Fitting a nanobody to a Bacteroidales DUF4488 protein

How can a nanobody cover a surface that mixes oily and charged side chains? This site on a DUF4488 domain-containing protein from Bacteroidales sets methionines, aromatic rings and branched hydrocarbons among lysines and acidic residues. A binder has to shield the nonpolar parts from water without burying unpaired charges.

Target sequence: MMKKFLMLFAFILGATTISAQSVKKADLVGTWQLCNMIDGMLDSSPEIKRAPYLKVFSPGGALTNLMISKEGDVFLTMEGTYEKKSDSSYVEHIKKLLVSSAMDGVDNLMKYEFLNENLMVITFQIVDENGEKMNCQEVWERVSMPSRK

Starting nanobody (VHH): EVQLVESGGGLVQAGDSLRLSCTASGRGLFLRPIAWFRQAPGKEREFVSVIAWHSDDTDYADSVRGRFSISADSAKNTVYLQMNSLKPEDTAVYYCAVHLLPSSTNYRSPRFYSHWGQGTQVTVSS

Computed backbone of the complex, before any changes:
């Protein structure tokens, strides 16, 4: 399982010499698409696969997650706000979460790192049914308007 | 809210096949991965298989790879586990569950799942 993320992690470490200059306009604001896959499929495929999950950071501080089903239905999966705390962290303030109403009103500390202008890794914790924290990591790719020329 | 019901378990002989069904209801079912886990007496629940509805991406525990096959029928809101070449070691209660996150993060860990079904017994005799 570790091949793709270990290769990305090693590439990140090797790219530290670039980050001082090239990550100039990297910003949370924008629309992002999840790139994570089921672990077994990542080991068998060199391609980063996109999932139909979107995360939208608005300039005014709104944060919205949504998903598109195979049938083409679009669902809001999270509504809330975000507050940037540092160059590597933000707090998400959940107003409503589709998968669990127990998370309504919860604040989560999210760690992030830009691999480049269009690719970021988000690290966060969720809580299991016994109240114990679990570490999660997700890779997100920026959605942009394709070039018209 | 999601509600899961397993069916299709039973008593079979080694080498037989069984097909388990997990019928799910509730909003957003196809937005999250669905997995099968099993628990033999005196053991911890162990991962068997997972499917991500949106991409039909799948994975299997090494002990069942090549013998078991997971699939989904979105029109019926049902996930299937086809179990071929069954062995006495496959004897367990089989559970389906819904992943807490849409992203399939840590999909082999039962701690990342909720809305567990009541389970269906599979018994494989020699």
């Amino acid at each position: 399982m570790m091949k793709k993320f270990l290769m990305l992690f090693a590439f990140i470490l090797g790219a530290t010499t670039i980050s001082a200059q090239s990550v100039k306009k990297a910003d949370l604001v924008g629309t992002w698409q999840l790139c994570n896959m089921i672990d077994g499929m990542l080991d068998s495929s060199p391609e980063i696969k996109r999932a139909p999950y979107l995360k939208v950071f608005s300039p005014g501080g709104a944060l919205t997650n949504l998903m598109i089903s195979k049938e083409g239905d679009v669902f809001l999966t999270m509504e809330g706000t975000y507050e940037k705390k540092s160059d590597s962290s933000y707090v998400e303030h959940i107003k409503k979460l589709l998968v669990s109403s127990a998370m309504d009103g919860v604040d989560n500390l999210m760690k992030y790192e830009f691999l480049n202008e269009n690719l970021m890794v988000i690290t966060f914790q969720i809580v299991d049914e016994n109240g114990e924290k679990m570490n999660c990591q997700e890779v997100w790719e920026r959605v942009s308007m394709p070039s018209r020329k | 809210e999601v509600q899961l019901v397993e069916s299709g378990g039973g008593l079979v002989q080694a080498g037989d096949s069984l097909r388990l069904s997990c019928t799910a209801s509730g909003r957003g079912l196809f937005l999250r991965p669905i997995a099968w886990f099993r628990q033999a007496p005196g053991k911890e629940r162990e991962f068997v298989s997972v499917i991500a509805w949106h991409s039909d991406d799948t994975d299997y525990a090494d002990s069942v790879r090549g013998r078991f096959s997971i699939s989904a029928d979105s029109a019926k809101n049902t996930v299937y586990l086809q179990m071929n070449s069954l062995k006495p070691e496959d004897t367990a209660v089989y559970y389906c569950a819904v992943h807490l996150l849409p992203s399939s993060t840590n999909y082999r860990s039962p701690r990342f799942y909720s809305h567990w079904g009541q389970g269906t017994q599979v018994t494989v005799s020699s």

All structures and binding changes here are computed by a model that judges predicted interfaces, and none is measured. Numbering runs sequentially along each chain, without an antibody scheme.

At the start, the binder's CDR1 and CDR2 loops lie around target Tyr53 and Met67, while CDR3 reaches target Phe124, Ile126, Met134 and nearby acidic residues. Each trial alters the best design so far, called the parent, and is compared with it.

1. What does D59G do in CDR2? Predicted binding is about unchanged, and the parent stays. Binder Asp59 only grazes target Ile38 and Gly40, and glycine makes no lasting contact. Binder Ser103 also stops packing against target Leu34 and Glu138, at little apparent cost.

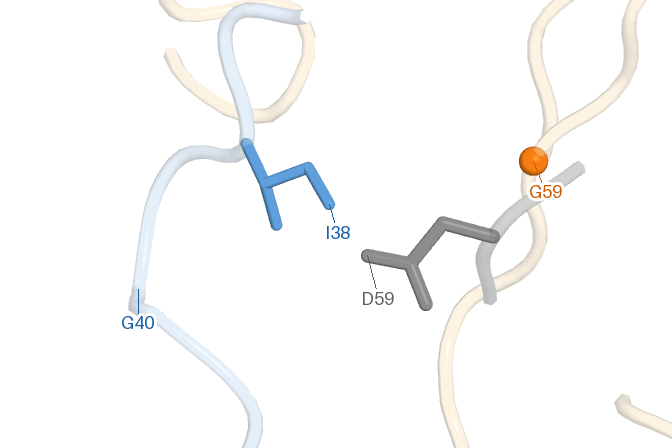
The D59G substitution near target Ile38 and Gly40, with the old side chain in gray, the new in orange and target residues in blue. Each close-up shows one of several predicted models, with close polar atoms joined by dashes; some don't hold up in repeat predictions, and the text doesn't count them.

2. How does adding a hydroxyl with F112Y affect CDR3? The variant is about level by the score and is not kept. Either ring rests against target Ile126, Met134 and Cys136, which may explain the tolerance. Elsewhere, binder Arg27 meets target Phe75, while binder Ser103 loses its packing and hydrogen bond with target Glu138.

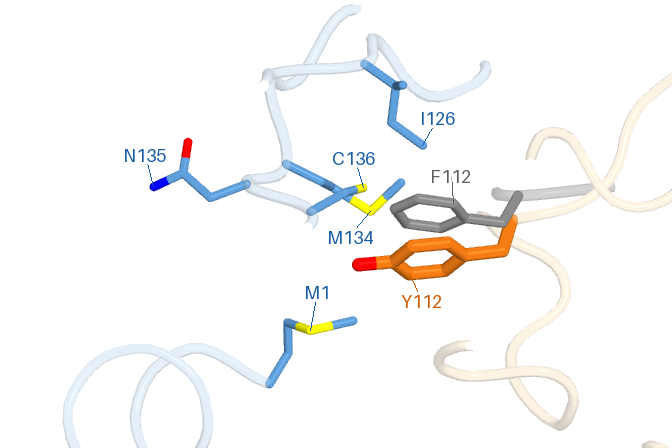
The F112Y substitution beside target Ile126, Met134 and Cys136.

3. What follows from S55I, P102L and N106G together? They bring a predicted gain and make the new parent. Binder Ser55 has no stable partner, whereas isoleucine lies against target Pro52, Tyr53 and Met67. Binder Pro102 rests on target Tyr53, while leucine makes a backbone hydrogen bond to it and reaches target Thr77 and Val99. Binder Gly106 gives up only faint contacts.

The pose shifts, and binder His54 pairs backbone to backbone with target Lys70, though some contacts go, including binder Leu31's hydrogen bond to target Tyr53. Burying more nonpolar surface plausibly helps, but no single substitution can take the credit.

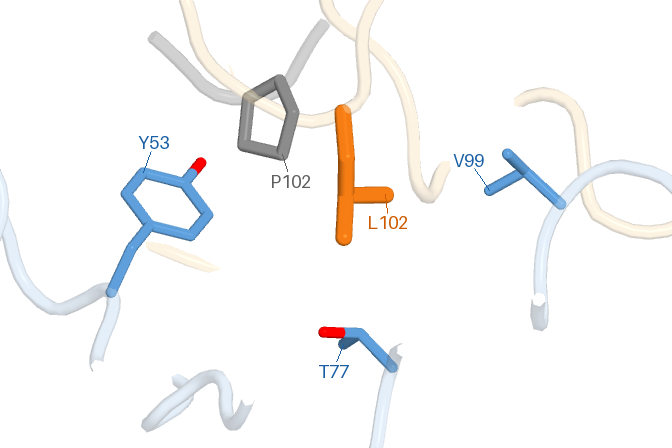
The P102L substitution with target Tyr53, Thr77 and Val99.

4. How do S103W, Y107I and R111Y fare in CDR3? The predicted loss is large, and the parent stands. In the parent, binder Ser103 lightly touches the target, Tyr107 hydrogen-bonds to the backbone of target Ile38, and Arg111 forms a salt bridge with target Asp128. The variant cannot be placed reliably, so blaming the missing hydroxyl, lost charge or added bulk is inference.

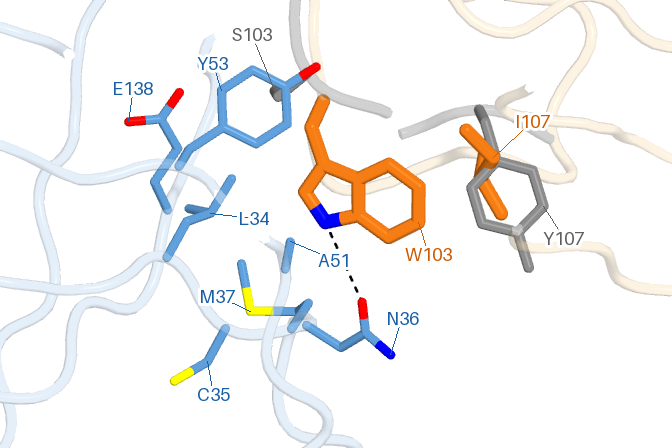
The S103W and Y107I substitutions near target Leu34, Met37, Tyr53 and Glu138.

5. What happens when F112Y comes with S104G and R108Y? The set is expected to hurt and is dropped. Binder Tyr112 keeps phenylalanine's contacts with target Met134 and Cys136 but loses Ile126. Binder positions 104 and 108 only skim the target before and after. Since F112Y alone is neutral, the cost probably comes from its companions or the combination.

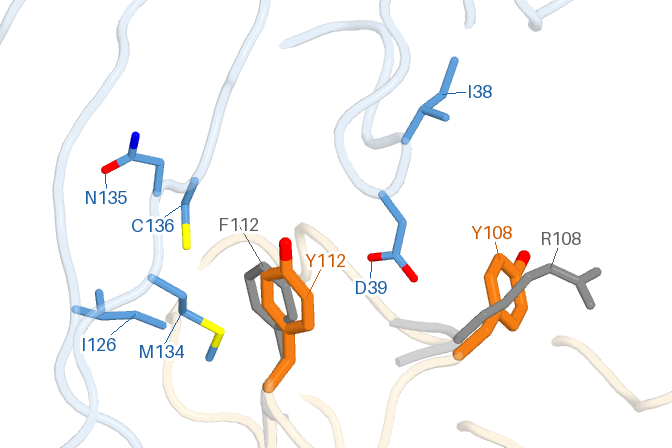
The F112Y and R108Y substitutions with target Ile38, Asp39, Ile126, Met134 and Cys136.

6. What does a ring introduced by T105Y change? Predicted binding holds about steady, so threonine remains. Binder Thr105 touches and hydrogen-bonds to target Glu138, while tyrosine instead lies against target Gly40, Cys136 and Gln137. The new packing may roughly repay the lost bond.

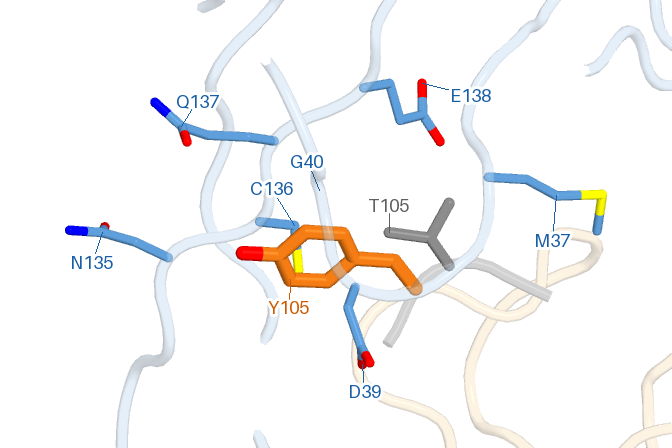
The T105Y substitution among target Gly40, Cys136, Gln137 and Glu138.

7. What if I55S and G106N restore starting residues, alongside S109N? This variant is inferior by the score and is set aside. Binder Ser55 reaches target Pro52 but lacks isoleucine's contacts with Tyr53 and Met67, and binder Trp53 loses its backbone hydrogen bond to target Lys70. The new asparagines add only glancing contacts. Thinner packing at position 55 is a likely cause, though it is not isolated.

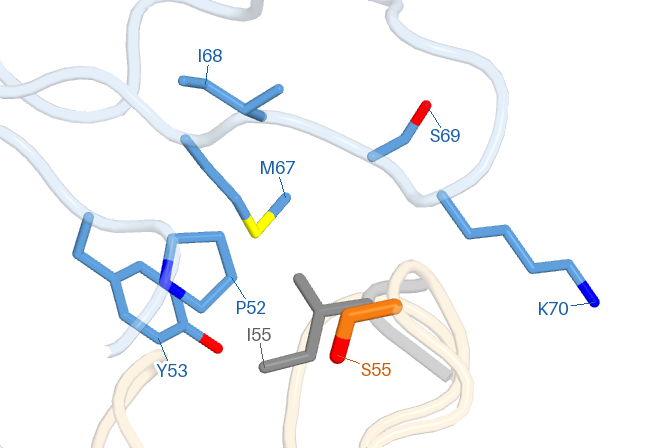
The I55S substitution beside target Pro52, Tyr53, Met67 and Lys70.

8. How does the design respond to L101F, R111L and F112N? It is predicted to bind far more weakly, and the parent is retained. There, binder Leu101 meets target Phe124, Arg111 pairs with target Asp128, and Phe112 covers target Ile126, Met134 and Cys136. No dependable pose emerges for the variant, but removing a charge partner and putting an amide on an oily patch could both be costly.

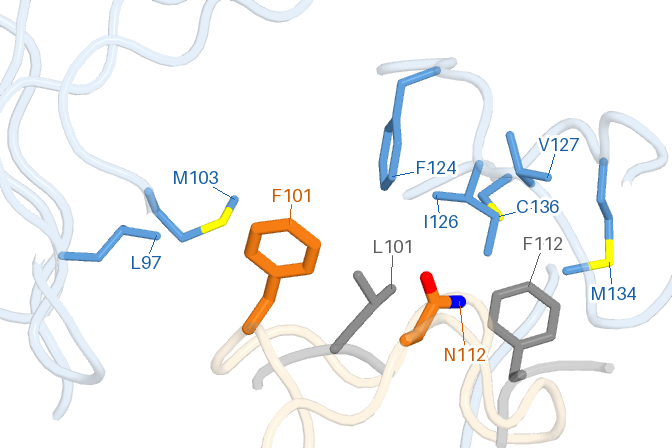
The L101F and F112N substitutions with target Phe124, Ile126, Met134 and Cys136.

9. What comes of L100I, F112Y and Y113G? The result is a large predicted loss, and none is kept. The parent's Leu100 and Phe112 both lean on target Ile126, and its Tyr113 brushes target Glu129. The variant's placement is too uncertain for contacts to explain the result. Branching near the backbone or glycine's flexibility might disturb CDR3.

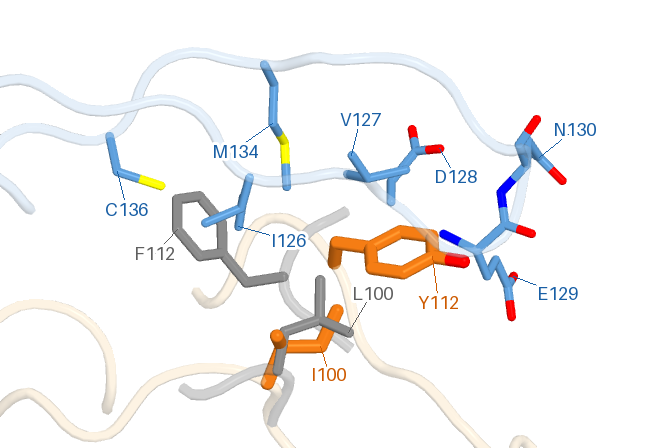
The F112Y and L100I substitutions laid onto the parent's pose, near target Ile126, Met134 and Cys136.

10. Where do T105S, Y107R and Y113N lead? The variant is far inferior by the score and goes no further. In the parent, binder Thr105 hydrogen-bonds to target Glu138 and binder Tyr107 to the backbone of target Ile38. With no trustworthy pose, the new contacts are unknown, though replacing both tyrosines may remove support for the loop.

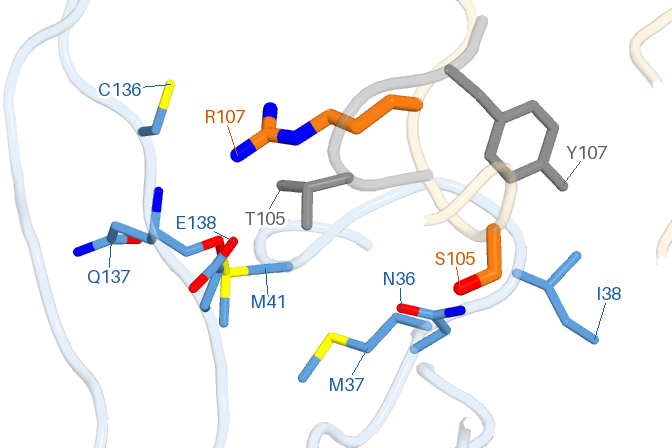
The T105S and Y107R substitutions laid onto the parent's pose, near target Met37, Ile38 and Glu138.

11. What does exchanging a ring for a flexible chain with F112M do? This design is predicted to bind more tightly and becomes the parent. Binder Met112 touches target Ile126, Met134 and Cys136, just as phenylalanine does, so new partners do not explain the gain. Methionine may simply mold itself better to this nonpolar, sulfur-containing patch.

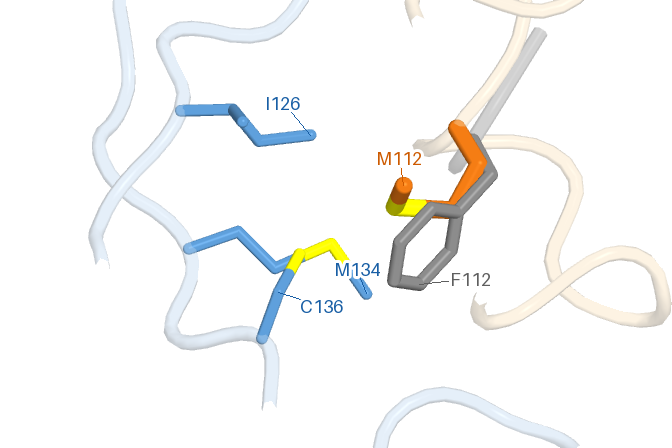
The F112M substitution against target Ile126, Met134 and Cys136.

12. What is the effect of F30G, S109N and Y113H? The combination is superior by the score, and all three are carried forward. Binder position 30 has no persistent contact either way, Asn109 gains a light touch on target Met134, and His113 brushes target Glu129 as tyrosine does. These contacts explain little. A new salt bridge between binder Asp56 and target Lys70 suggests an indirect benefit.

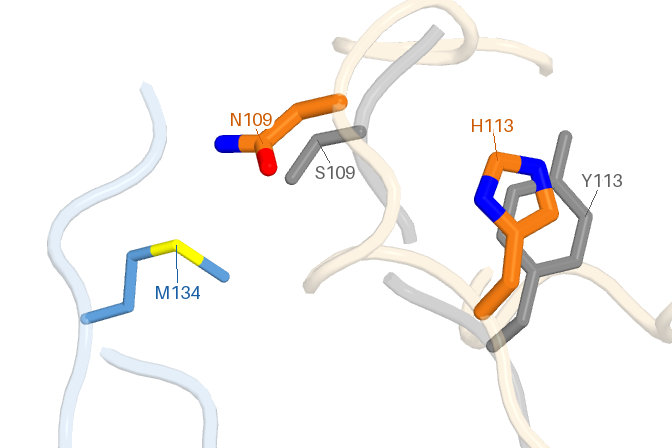
The S109N and Y113H substitutions with target Met134.

13. How does a larger side chain fare in L100W? It is expected to hurt greatly, so leucine stays. Binder Trp100 keeps leucine's contact with target Ile126 and adds Asp128. Binder Asp57 and Ser104 gain hydrogen bonds to target Asn36, but binder Asp56 loses its salt bridge to target Lys70. The bulky ring may crowd the site, so extra contacts need not mean a better fit.

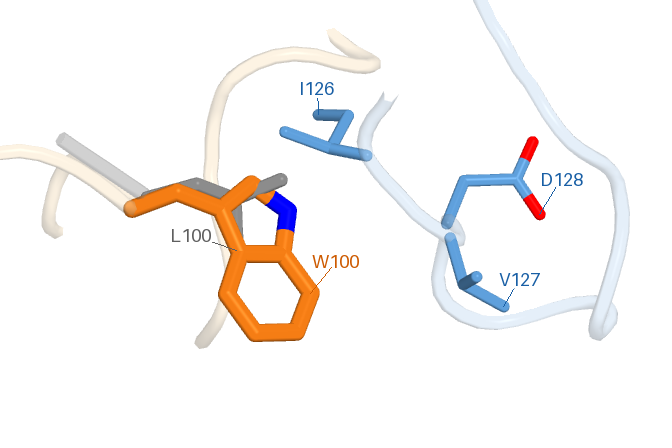
The L100W substitution beside target Ile126, Val127 and Asp128.

14. What do G28T, I55G and S114D do together? They cause a large predicted loss and are discarded. Binder Gly55 gives up isoleucine's packing against target Pro52, Tyr53 and Met67. The pose moves, and although binder Trp53 reaches target Met67, both it and binder His54 lose backbone hydrogen bonds with target Lys70. Binder position 28 stays out of contact, while Asp114 loses serine's faint touch on target Glu129, perhaps through charge repulsion.

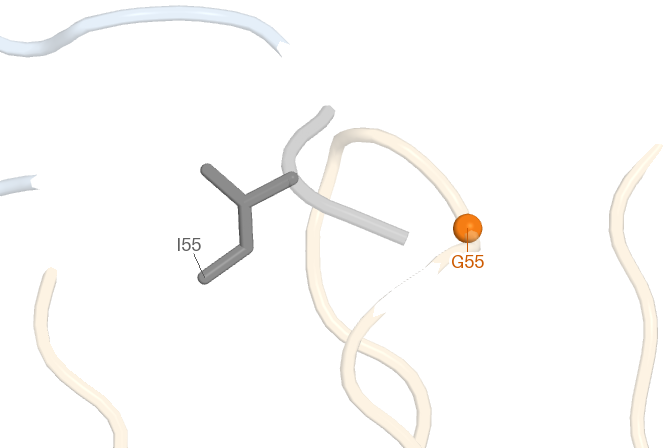
The I55G substitution, with the parent laid onto the new pose and no target residue near enough to draw.

15. What does R32Y do in CDR1? The variant is predicted to bind much more weakly, and arginine is kept. Binder Arg32 scarcely reaches target Val99, whereas tyrosine packs against it and the pose shifts. Binder Leu31 trades target Leu98 for Met67 and Phe75, binder Ile55 leaves target Tyr53, and binder Trp53 loses its bond to target Lys70. A local contact seems to come at the expense of the wider fit.

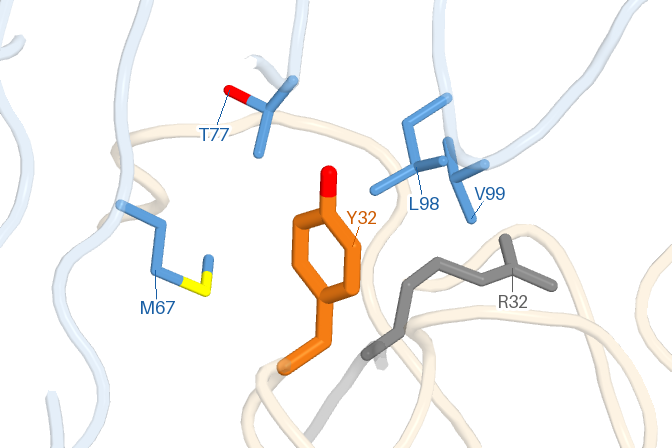
The R32Y substitution with target Met67, Thr77, Leu98 and Val99.

16. And what of L31T, next door? It gives a predicted loss, leaving the parent in place. Binder Leu31 rests against target Leu98, but threonine finds no steady partner, probably because it is shorter and more polar. The salt bridge from binder Asp56 to target Lys70 also disappears.

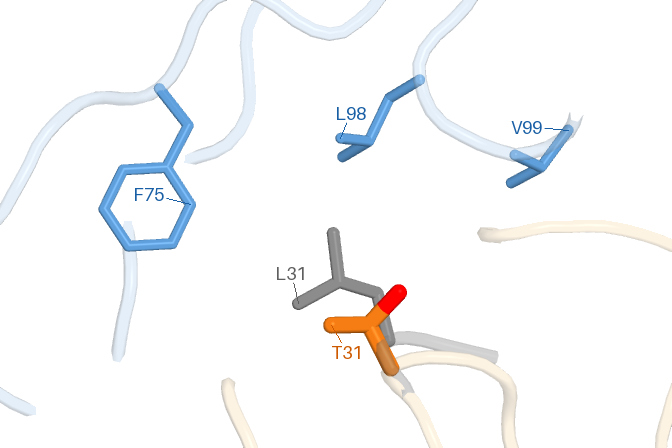
The L31T substitution near target Phe75, Leu98 and Val99.

17. How do I55Q, S104T and S114W compare with the parent? They are far inferior by the score and are not adopted. Binder Gln55 keeps target Pro52 and hydrogen-bonds to target Tyr53, but loses isoleucine's packing there and on Met67. Binder positions 104 and 114 remain marginal. Hydrogen bonds from binder Trp53 to target Lys70 and binder Ser103 to target Glu138 vanish. The new polar contact apparently cannot make up for these losses.

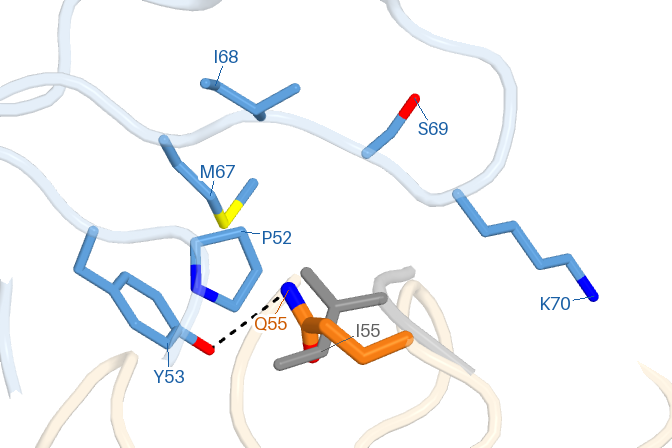
The I55Q substitution beside target Pro52, Tyr53, Met67 and Lys70.

18. What results from Y107W, R108K and R111H? The predicted loss is large, and the parent is unchanged. Binder Tyr107 packs against target Ile38 and bonds to its backbone, while binder Arg108 and Arg111 form salt bridges with target Asp39 and Asp128. The replacements lose all of these, though His111 still touches target Met134. New contacts elsewhere with target Asn36 and Glu129 do not compensate, suggesting that reach and bonding geometry matter even among related residues.

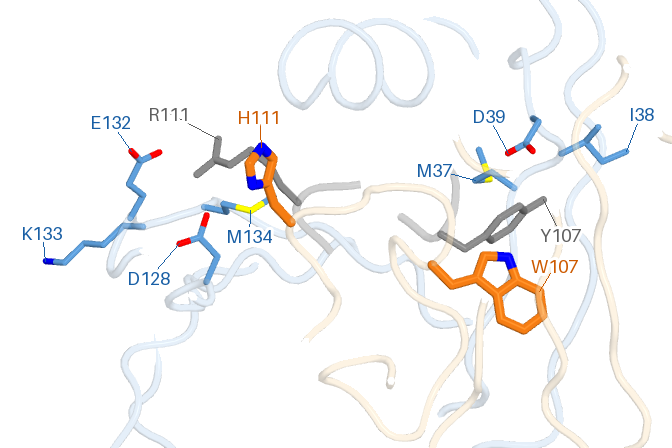
The R111H and Y107W substitutions with target Ile38, Asp39, Asp128 and Met134.

The best design overall comes from trial 12. It carries F30G, S55I, P102L, N106G, S109N, F112M and Y113H, has a confidently modelled interface, and is predicted to bind far more tightly than the start.

Final sequence: EVQLVESGGGLVQAGDSLRLSCTASGRGLGLRPIAWFRQAPGKEREFVSVIAWHIDDTDYADSVRGRFSISADSAKNTVYLQMNSLKPEDTAVYYCAVHLLLSSTGYRNPRMHSHWGQGTQVTVSS

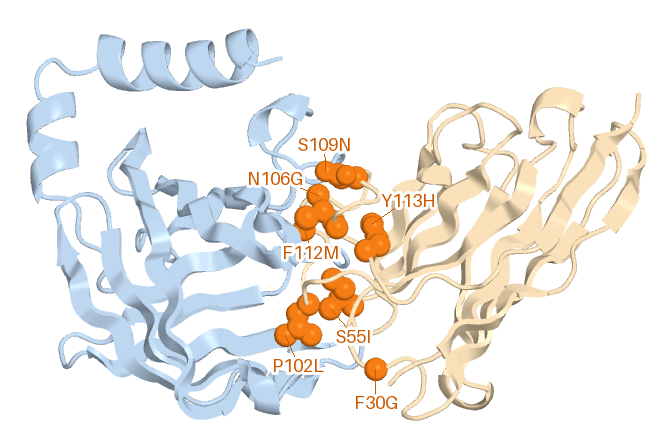
The whole final complex, with the target in pale blue, the binder in pale orange and side chains that differ from the start as orange spheres.

So what does this target want from a binder? The predictions favor medium-sized nonpolar side chains on its oily patches. In CDR1 and CDR2, that means Leu31 on target Leu98 and Ile55 on target Pro52, Tyr53 and Met67. In CDR3, it means Leu100 on target Ile126, Leu101 on target Phe124, Leu102 on target Thr77 and Val99, and Met112 on target Ile126, Met134 and Cys136. Of the retained substitutions, only F112M has its predicted benefit shown alone.

Around this core, the predictions favor matched polar partners. Binder Trp53 and His54 make backbone hydrogen bonds with target Lys70, and binder Asp56 and Asp57 pair with target Lys70 and Lys49. Binder Arg108 and Arg111 meet target Asp39 and Asp128, and binder Tyr107 bonds to the backbone of target Ile38. Binder Ser103 and Thr105 bond to target Glu138, although tyrosine is tolerated at 105.

The predictions disfavor tryptophan at binder position 100, tyrosine at 32 and threonine at 31. On the weaker evidence of combined substitutions, they also argue against a small or polar residue at 55 and against replacing Tyr107 or Arg111.